# Side chains at an interface: a minibinder for a YjbQ family protein

The target was a bacterial YjbQ family protein.

Target sequence: MHEHVMTVKTKQRVEFCDITAQVNEFLQQERAGDGCLLLFVPHTTAAVTVNEGADPSVRSDLAAFLEKLVPRTGDYMHAEGNSDAHIKASLLGSSLYLPVKNGKLALGFWQAVFFVEFDGPRMRRLHLQFLS

Starting minibinder: SSEAEQRRRRMAVLRKLFNVLKRRLEKALGSPLSDKEKEYIEAALRNLEVKLKYGQVSLAEMEKGPSSGAFQKVARMMVAKLLRKFRRLRAQ

A model of the two together, with the target as the first chain:
């Protein structure tokens, strides 16, 4: 079976969790060769993205800009107080489709894979599916 | 080899690389690095550690140290990126 549901424990309301190691671990356990990996977030208030993992200021800038663009408080119709989280999650997206070569993510030298929490802390799930 | 041995090997590479980066960046900047600048180096090295662990960057080649073309290529890439950043931070 080339499917897995991994758990991501988030610790803050907004958090970029570097999951590159865990994703590569899944690919190793599956003895993946060449193919594609689907990552899917089955939550409306969390997302997944690829960005720079080497300089933490990039994540800081992205988080700050998203908060400026979509403030937590505002004139929102959704009554649960987390409209910003829903919007931010939609802006980043709930899925990635990444190339896999020789059983490893074919990431650029500076890239990492992030699970992004917008309404934490929570126990979150991430679906991984390897397609060859 | 055990997971602990592999981690020890990776950490040894990262220590060598940190020292090379620190020396080259200090030479280019003309003064010692701040604690914050060292933290940025460490963050970049944490990202590299994952690449070493999963073979996206060859641990064996990097273990050869400064005599290795692979080690020198990584060092040059990291110096170029960090030097641009540190010059801008110092100019603010």
């Amino acid at each position: 079976m080339h499917e897995h549901v991994m758990t991501v424990k988030t610790k803050q309301r907004v958090e970029f969790c570097d999951i590159t190691a865990q994703v590569n671990e899944f690919l190793q356990q599956e003895r993946a060769g060449d193919g594609c990996l689907l990552l899917f977030v089955p939550h409306t208030t969390a997302a997944v993205t690829v960005n720079e993992g080497a300089d933490p200021s990039v994540r800081s800038d992205l988080a700050a800009f998203l908060e400026k663009l979509v403030p937590r408080t505002g004139d929102y119709m959704h009554a649960e107080g987390n409209s910003d989280a829903h919007i931010k999650a939609s802006l980043l997206g709930s899925s990635l489709y990444l190339p896999v070569k020789n059983g490893k993510l074919a990431l650029g030298f500076w890239q990492a894979v992030f699970f992004v929490e917008f309404d934490g802390p929570r126990m979150r799930r991430l679906h991984l599916q390897f397609l060859s | 080899s055990s997971e602990a041995e592999q981690r020890r090997r990776r950490m040894a590479v990262l220590r060598k690389l940190f020292n090379v980066l620190k020396r080259r960046l200090e030479k280019a900047l003309g003064s010692p690095l701040s604690d914050k600048e060292k933290e940025y180096i460490e963050a970049a090295l944490r990202n590299l550690e994952v690449k070493l662990k999963y073979g996206q960057v060859s641990l064996a080649e990097m273990e050869k140290g400064p005599s290795s073309g692979a080690f020198q290529k990584v060092a040059r890439m990291m110096v170029a990126k960090l030097l641009r950043k540190f010059r801008r931070l110092r100019a603010q």

Nothing was measured in a lab: every structure and outcome below is a computed prediction.

## 1. K51E

In the K51E variant, predicted binding was far weaker than in the running best, the starting design. K51, on the binder's helix 2, had hydrogen-bonded to the backbone of target G108 and Q111. With glutamate, no reliable complex emerged. Lysine can donate hydrogen bonds to backbone carbonyls, which the shorter, negative glutamate cannot, and this probably explained the loss. K51 stayed.

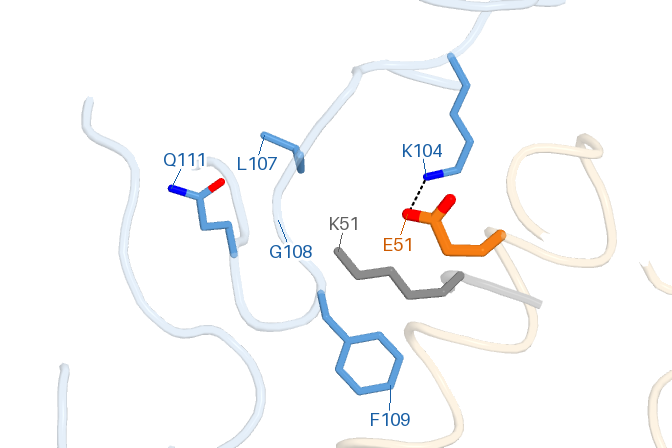
K51E near target G108, F109 and Q111, with the old side chain gray, the new one orange and target residues blue. Each close-up shows one of several predicted models, with close polar atoms joined by dashes; the description keeps to bonds found in a majority of the models.

## 2. N47H

For N47H, the prediction was better binding. Asparagine, also on helix 2, had rested against target G53 and A54. Histidine kept those contacts, reached target W110 and hydrogen-bonded to the backbone of target F109, although binder Y40 lost touch with target D55. A flat ring that both packs and hydrogen-bonds seemed well suited to bridging these target loops. This variant became the running best.

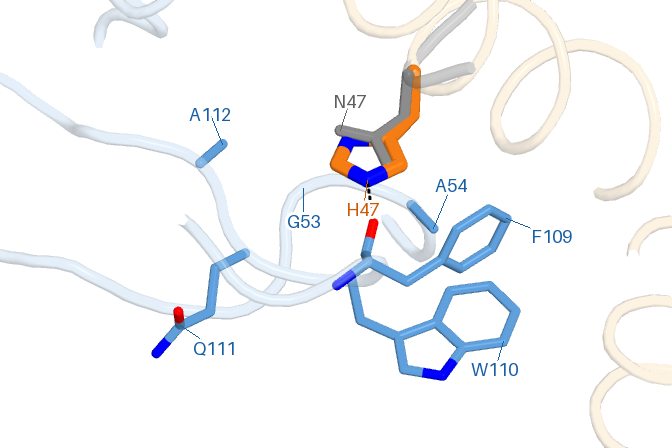
N47H among target G53, A54, F109 and W110.

## 3. Q56Y

With Q56Y, computed binding went up. Glutamine, in a binder loop, had hydrogen-bonded to the backbone of target L105. Tyrosine preserved that bond, added one to target N24, and lay against N24, K104, L105 and L107. Binder Y40 also gained a hydrogen bond to target S57. The ring probably supplied broad packing without sacrificing polar contact. Q56Y joined N47H in the running best.

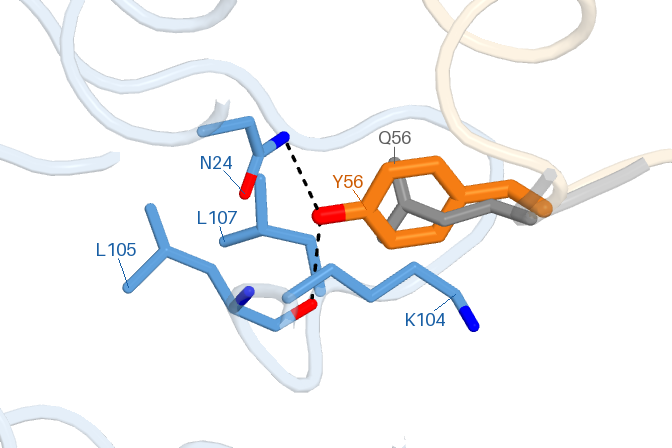
Q56Y beside target N24, K104, L105 and L107.

## 4. H47R

The prediction for H47R suggested much poorer binding. Where histidine had linked target G53 and A54 to F109 and W110, arginine gave no dependable binding arrangement. Arginine can also donate hydrogen bonds, but its length and positive charge may have been hard to accommodate between the loops. Histidine was retained.

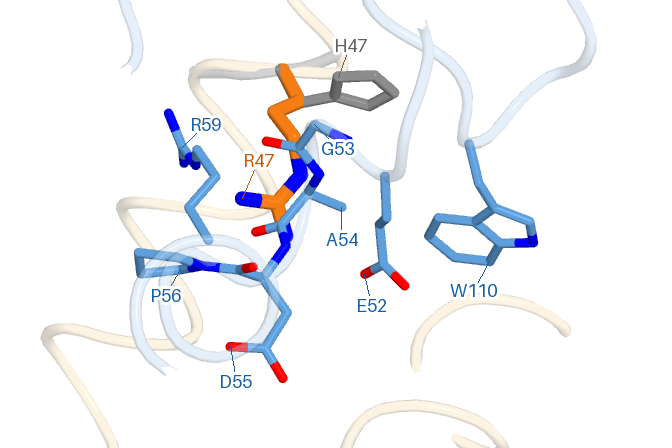
H47R laid onto the earlier design's pose, near target G53, A54, R59 and W110.

## 5. H47I

After H47I, modelled binding moved sharply downward. Isoleucine still touched target G53, A54 and W110, but the hydrogen bond to target F109 disappeared, as did that between binder Y40 and target S57. A new bond from binder K51 to the F109 backbone did not compensate. Packing alone was apparently insufficient at position 47, and the change was dropped.

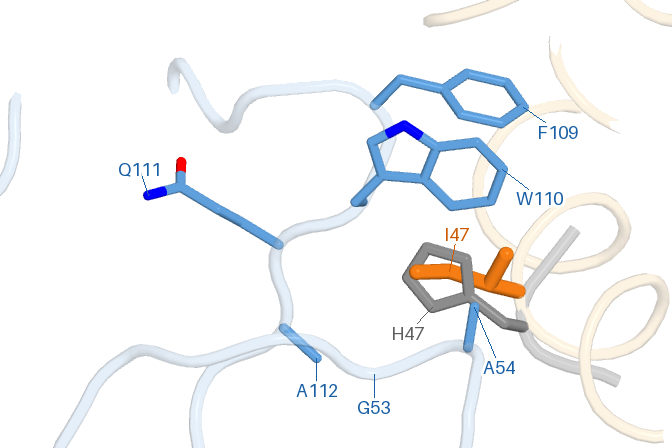
H47I among target G53, A54, F109 and W110.

## 6. V74M

For V74M, predicted binding held roughly steady. Valine and methionine alike, on binder helix 4, lay against target F109, and binder K51 picked up packing and a backbone hydrogen bond with that same residue. Either nonpolar side chain seemed adequate beside the aromatic ring. The running best kept valine.

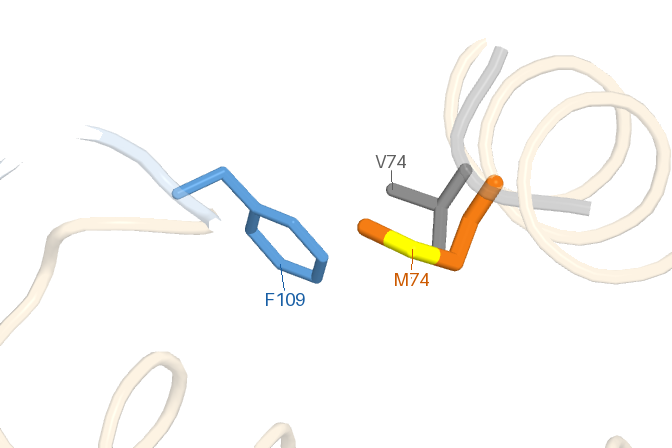
V74M next to target F109.

## 7. Y40N+A43G

In the Y40N+A43G variant, the interaction was expected to be far weaker than in the running best. Both helix 2 residues had touched target P56, and Y40 had hydrogen-bonded to target S57. Asparagine made no lasting contact, while glycine only grazed target A54. Binder V50, M78 and K85 lost contacts too. Uncovering the proline and loosening the helix with glycine were both plausible causes, but their shares could not be separated. Neither change was kept.

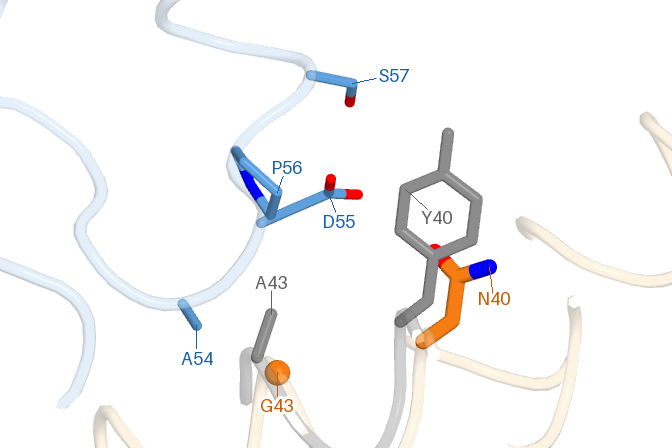
Y40N+A43G near target A54, D55, P56 and S57.

## 8. Y56F+M78G

For Y56F+M78G, the prediction was much worse binding. Phenylalanine, lacking the loop tyrosine's hydroxyl, still lay against target N24, K104 and L105, but lost the hydrogen bonds to N24 and L105 and the contact with L107. On helix 4, glycine gave up methionine's packing against target F109 and scarcely reached W110. Binder Y40 and Y54 also lost hydrogen bonds. Either change could have been responsible, and both were discarded.

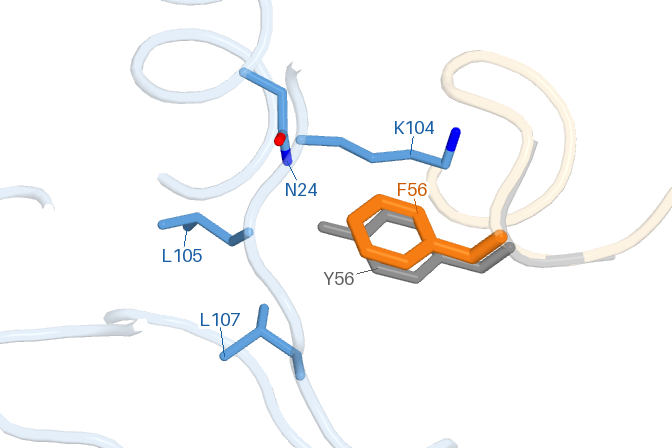
Y56F beside target N24, K104, L105 and L107.

## 9. M77I

With M77I, computed binding was essentially flat. On helix 4, isoleucine covered target F109 and W110 just as methionine had. This aromatic patch seemed to accept a branched hydrophobic side chain as readily as a flexible one. Methionine stayed.

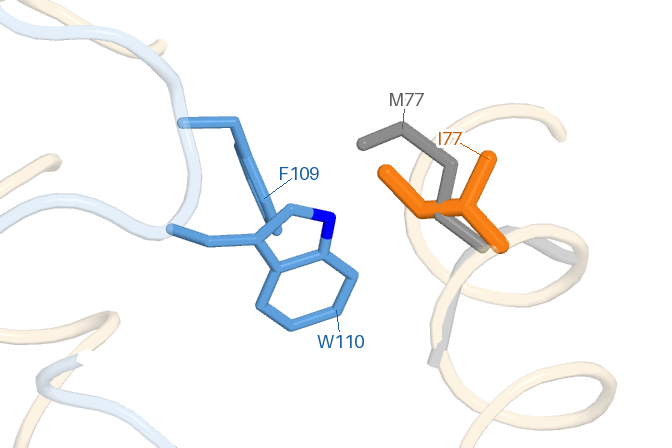
M77I next to target F109 and W110.

## 10. A44E

The prediction for A44E pointed to far poorer binding. Alanine, on helix 2, had sat close enough to target A54 for their backbones to hydrogen-bond. With glutamate, the binder found no convincing placement. Bringing a negative charge near the target's acidic E52 and D55 probably caused repulsion. The change was rejected.

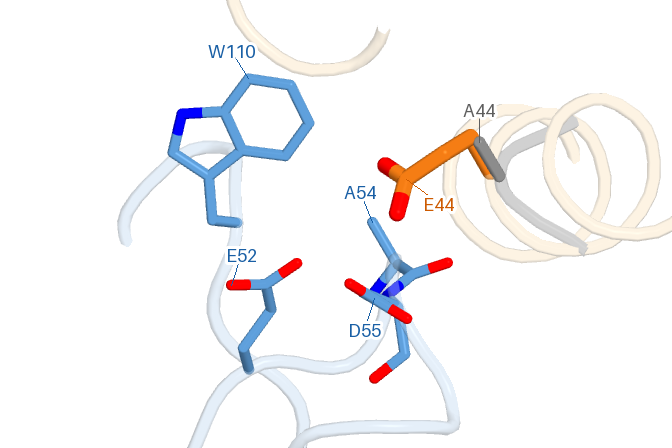
A44E laid onto the earlier design's pose, near target E52, A54, D55 and W110.

## 11. H47I+M77Q

After H47I+M77Q, modelled binding fell steeply. Isoleucine again kept histidine's packing but lacked its hydrogen bond to target F109. The polar glutamine left F109 and only brushed target W110, while binder V50 came away from target T20 and A21. Since H47I alone had already caused a large predicted loss, little could be concluded about M77Q. The running best was unchanged.

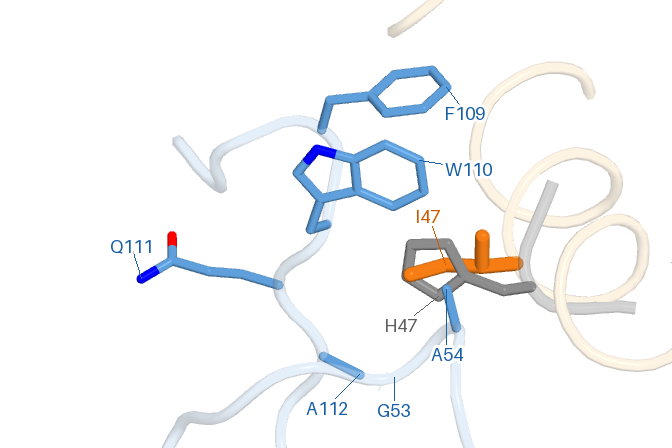
H47I, from the H47I+M77Q variant, among target G53, A54, F109 and W110.

## 12. M77W

For M77W, expected binding stayed about level. Tryptophan contacted the same target residues as methionine, F109 and W110. Together with M77I, this suggested that position 77 tolerated hydrophobic side chains of quite different shapes without rewarding extra bulk. Methionine again remained.

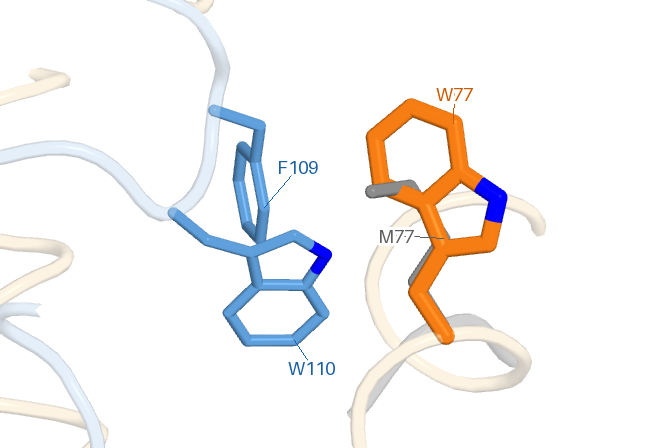
M77W next to target F109 and W110.

## 13. V50N+K85A

In the V50N+K85A variant, predicted binding was much weaker than in the running best. Valine, on helix 2, had fitted against T20 and A21 of a target helix; asparagine hardly reached A21. K85, on helix 4, had formed a salt bridge with target D55 and a hydrogen bond with S57, and alanine kept neither. Binder Y40 also slipped off target P56 and S57. Nonpolar packing and a charge pair vanished together, so neither could take the blame alone. Both changes were dropped.

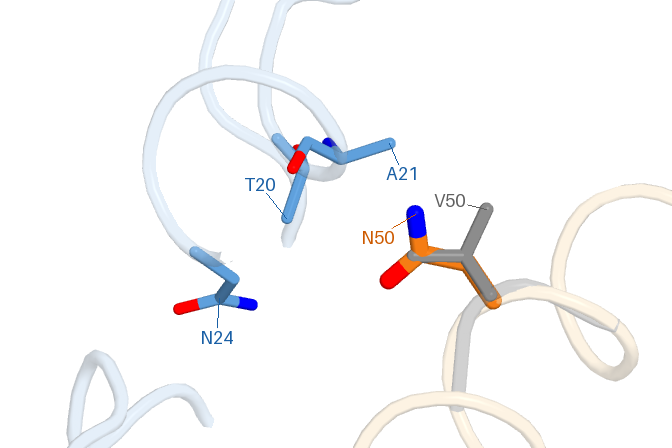
V50N near target T20, A21 and N24.

## 14. V50R+K53N

For V50R+K53N, the prediction was far worse binding. Arginine traded valine's packing on target T20 and A21 for a salt bridge with target D18 and a hydrogen bond to the backbone of target G53. Binder K53, on the same helix, had only skimmed target E25, and asparagine had no stable partner. Binder Y54 lost target E25 and Q28, and binder Y56 lost target L107. The new polar bonds apparently could not offset these losses, though neither change was isolated. Neither was adopted.

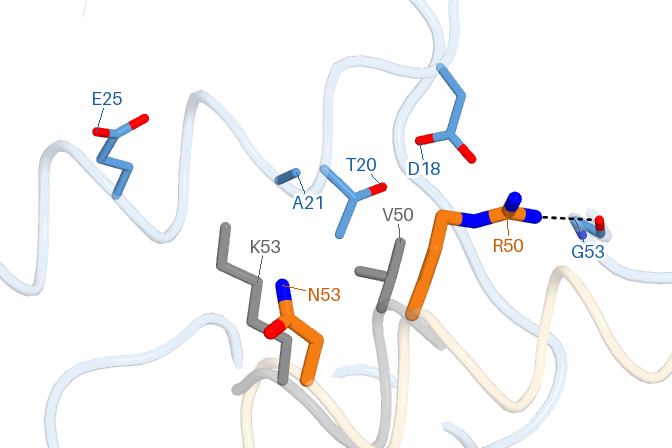
V50R+K53N near target D18, T20, A21, E25 and G53.

## 15. H47E+L48M

With H47E+L48M, computed binding was sharply down. These helix 2 neighbours had both engaged target F109, histidine through a hydrogen bond and leucine through packing, and the variant yielded no trustworthy complex. Glutamate was the likelier cause, since the other replacements of histidine had also fared badly and leucine to methionine is conservative, but L48M was never tested alone. The running best stood.

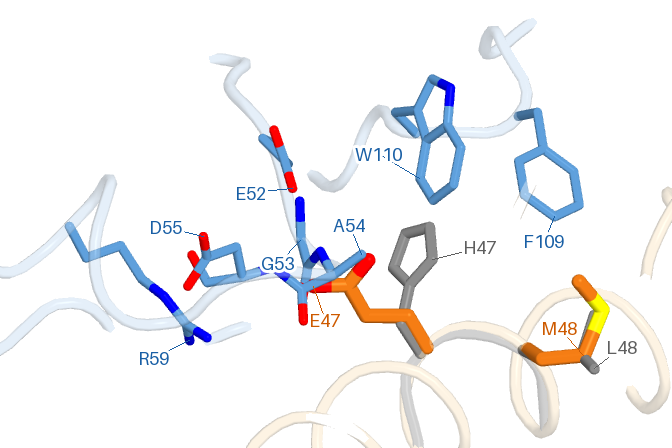
H47E+L48M laid onto the earlier design's pose, near target G53, A54, F109 and W110.

## 16. A44F+K81Y

The prediction for A44F+K81Y indicated better binding. Phenylalanine replaced alanine's backbone hydrogen bond to target A54 with packing against A54, D55 and W110. On helix 4, K81 had touched target W110 and formed a salt bridge with target E52. Tyrosine instead hydrogen-bonded to E52 and D55 and lay against both, as well as W110. Binder M77 lost its W110 contact.

The rings plausibly filled this region more completely, although neither earned separate credit. Room for phenylalanine here also suggested that A44E had suffered more from charge than from size. Both changes entered the running best.

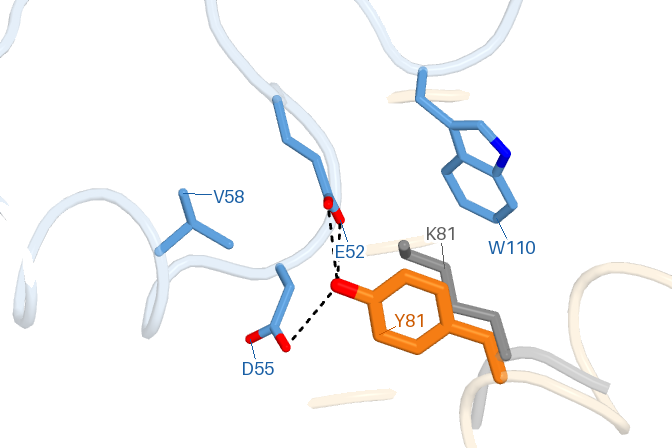
K81Y beside target E52, D55, V58 and W110.

## What the predictions favored

The best design carried A44F+N47H+Q56Y+K81Y. It was predicted to bind far better than the starting design, with a confidently modelled interface.

Final sequence: SSEAEQRRRRMAVLRKLFNVLKRRLEKALGSPLSDKEKEYIEAFLRHLEVKLKYGYVSLAEMEKGPSSGAFQKVARMMVAYLLRKFRRLRAQ

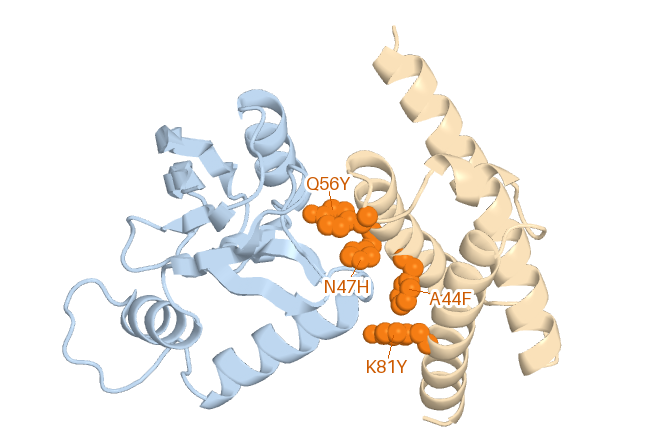
The whole final complex, with the target pale blue, the binder pale orange and side chains that differ from the start as orange spheres.

The predictions favored rings that combined packing with hydrogen bonding: binder H47 between the target's G53–A54 and F109–W110 loops, and binder Y56 between target N24 and L105. Binder F44 and Y81 were favored as a pair around target D55 and W110. Binder K51 appeared to need a donor that could reach the backbone of target G108 and Q111.

Hydrophobic binder residues L48, V57, V74, M77 and M78 surrounded target F109, and the nonpolar swaps at 74 and 77 made little predicted difference. Binder Y54, never varied, contacted target A21, N24 and E25. Paired changes supported, less directly, keeping binder Y40 and A43 against target P56, a compact nonpolar V50 against target T20 and A21, and a positive K85 beside target D55.

The predictions argued against glutamate at binder positions 44 and 51, against the tested replacements for H47, and against combinations that stripped away established packing, even when a new salt bridge appeared.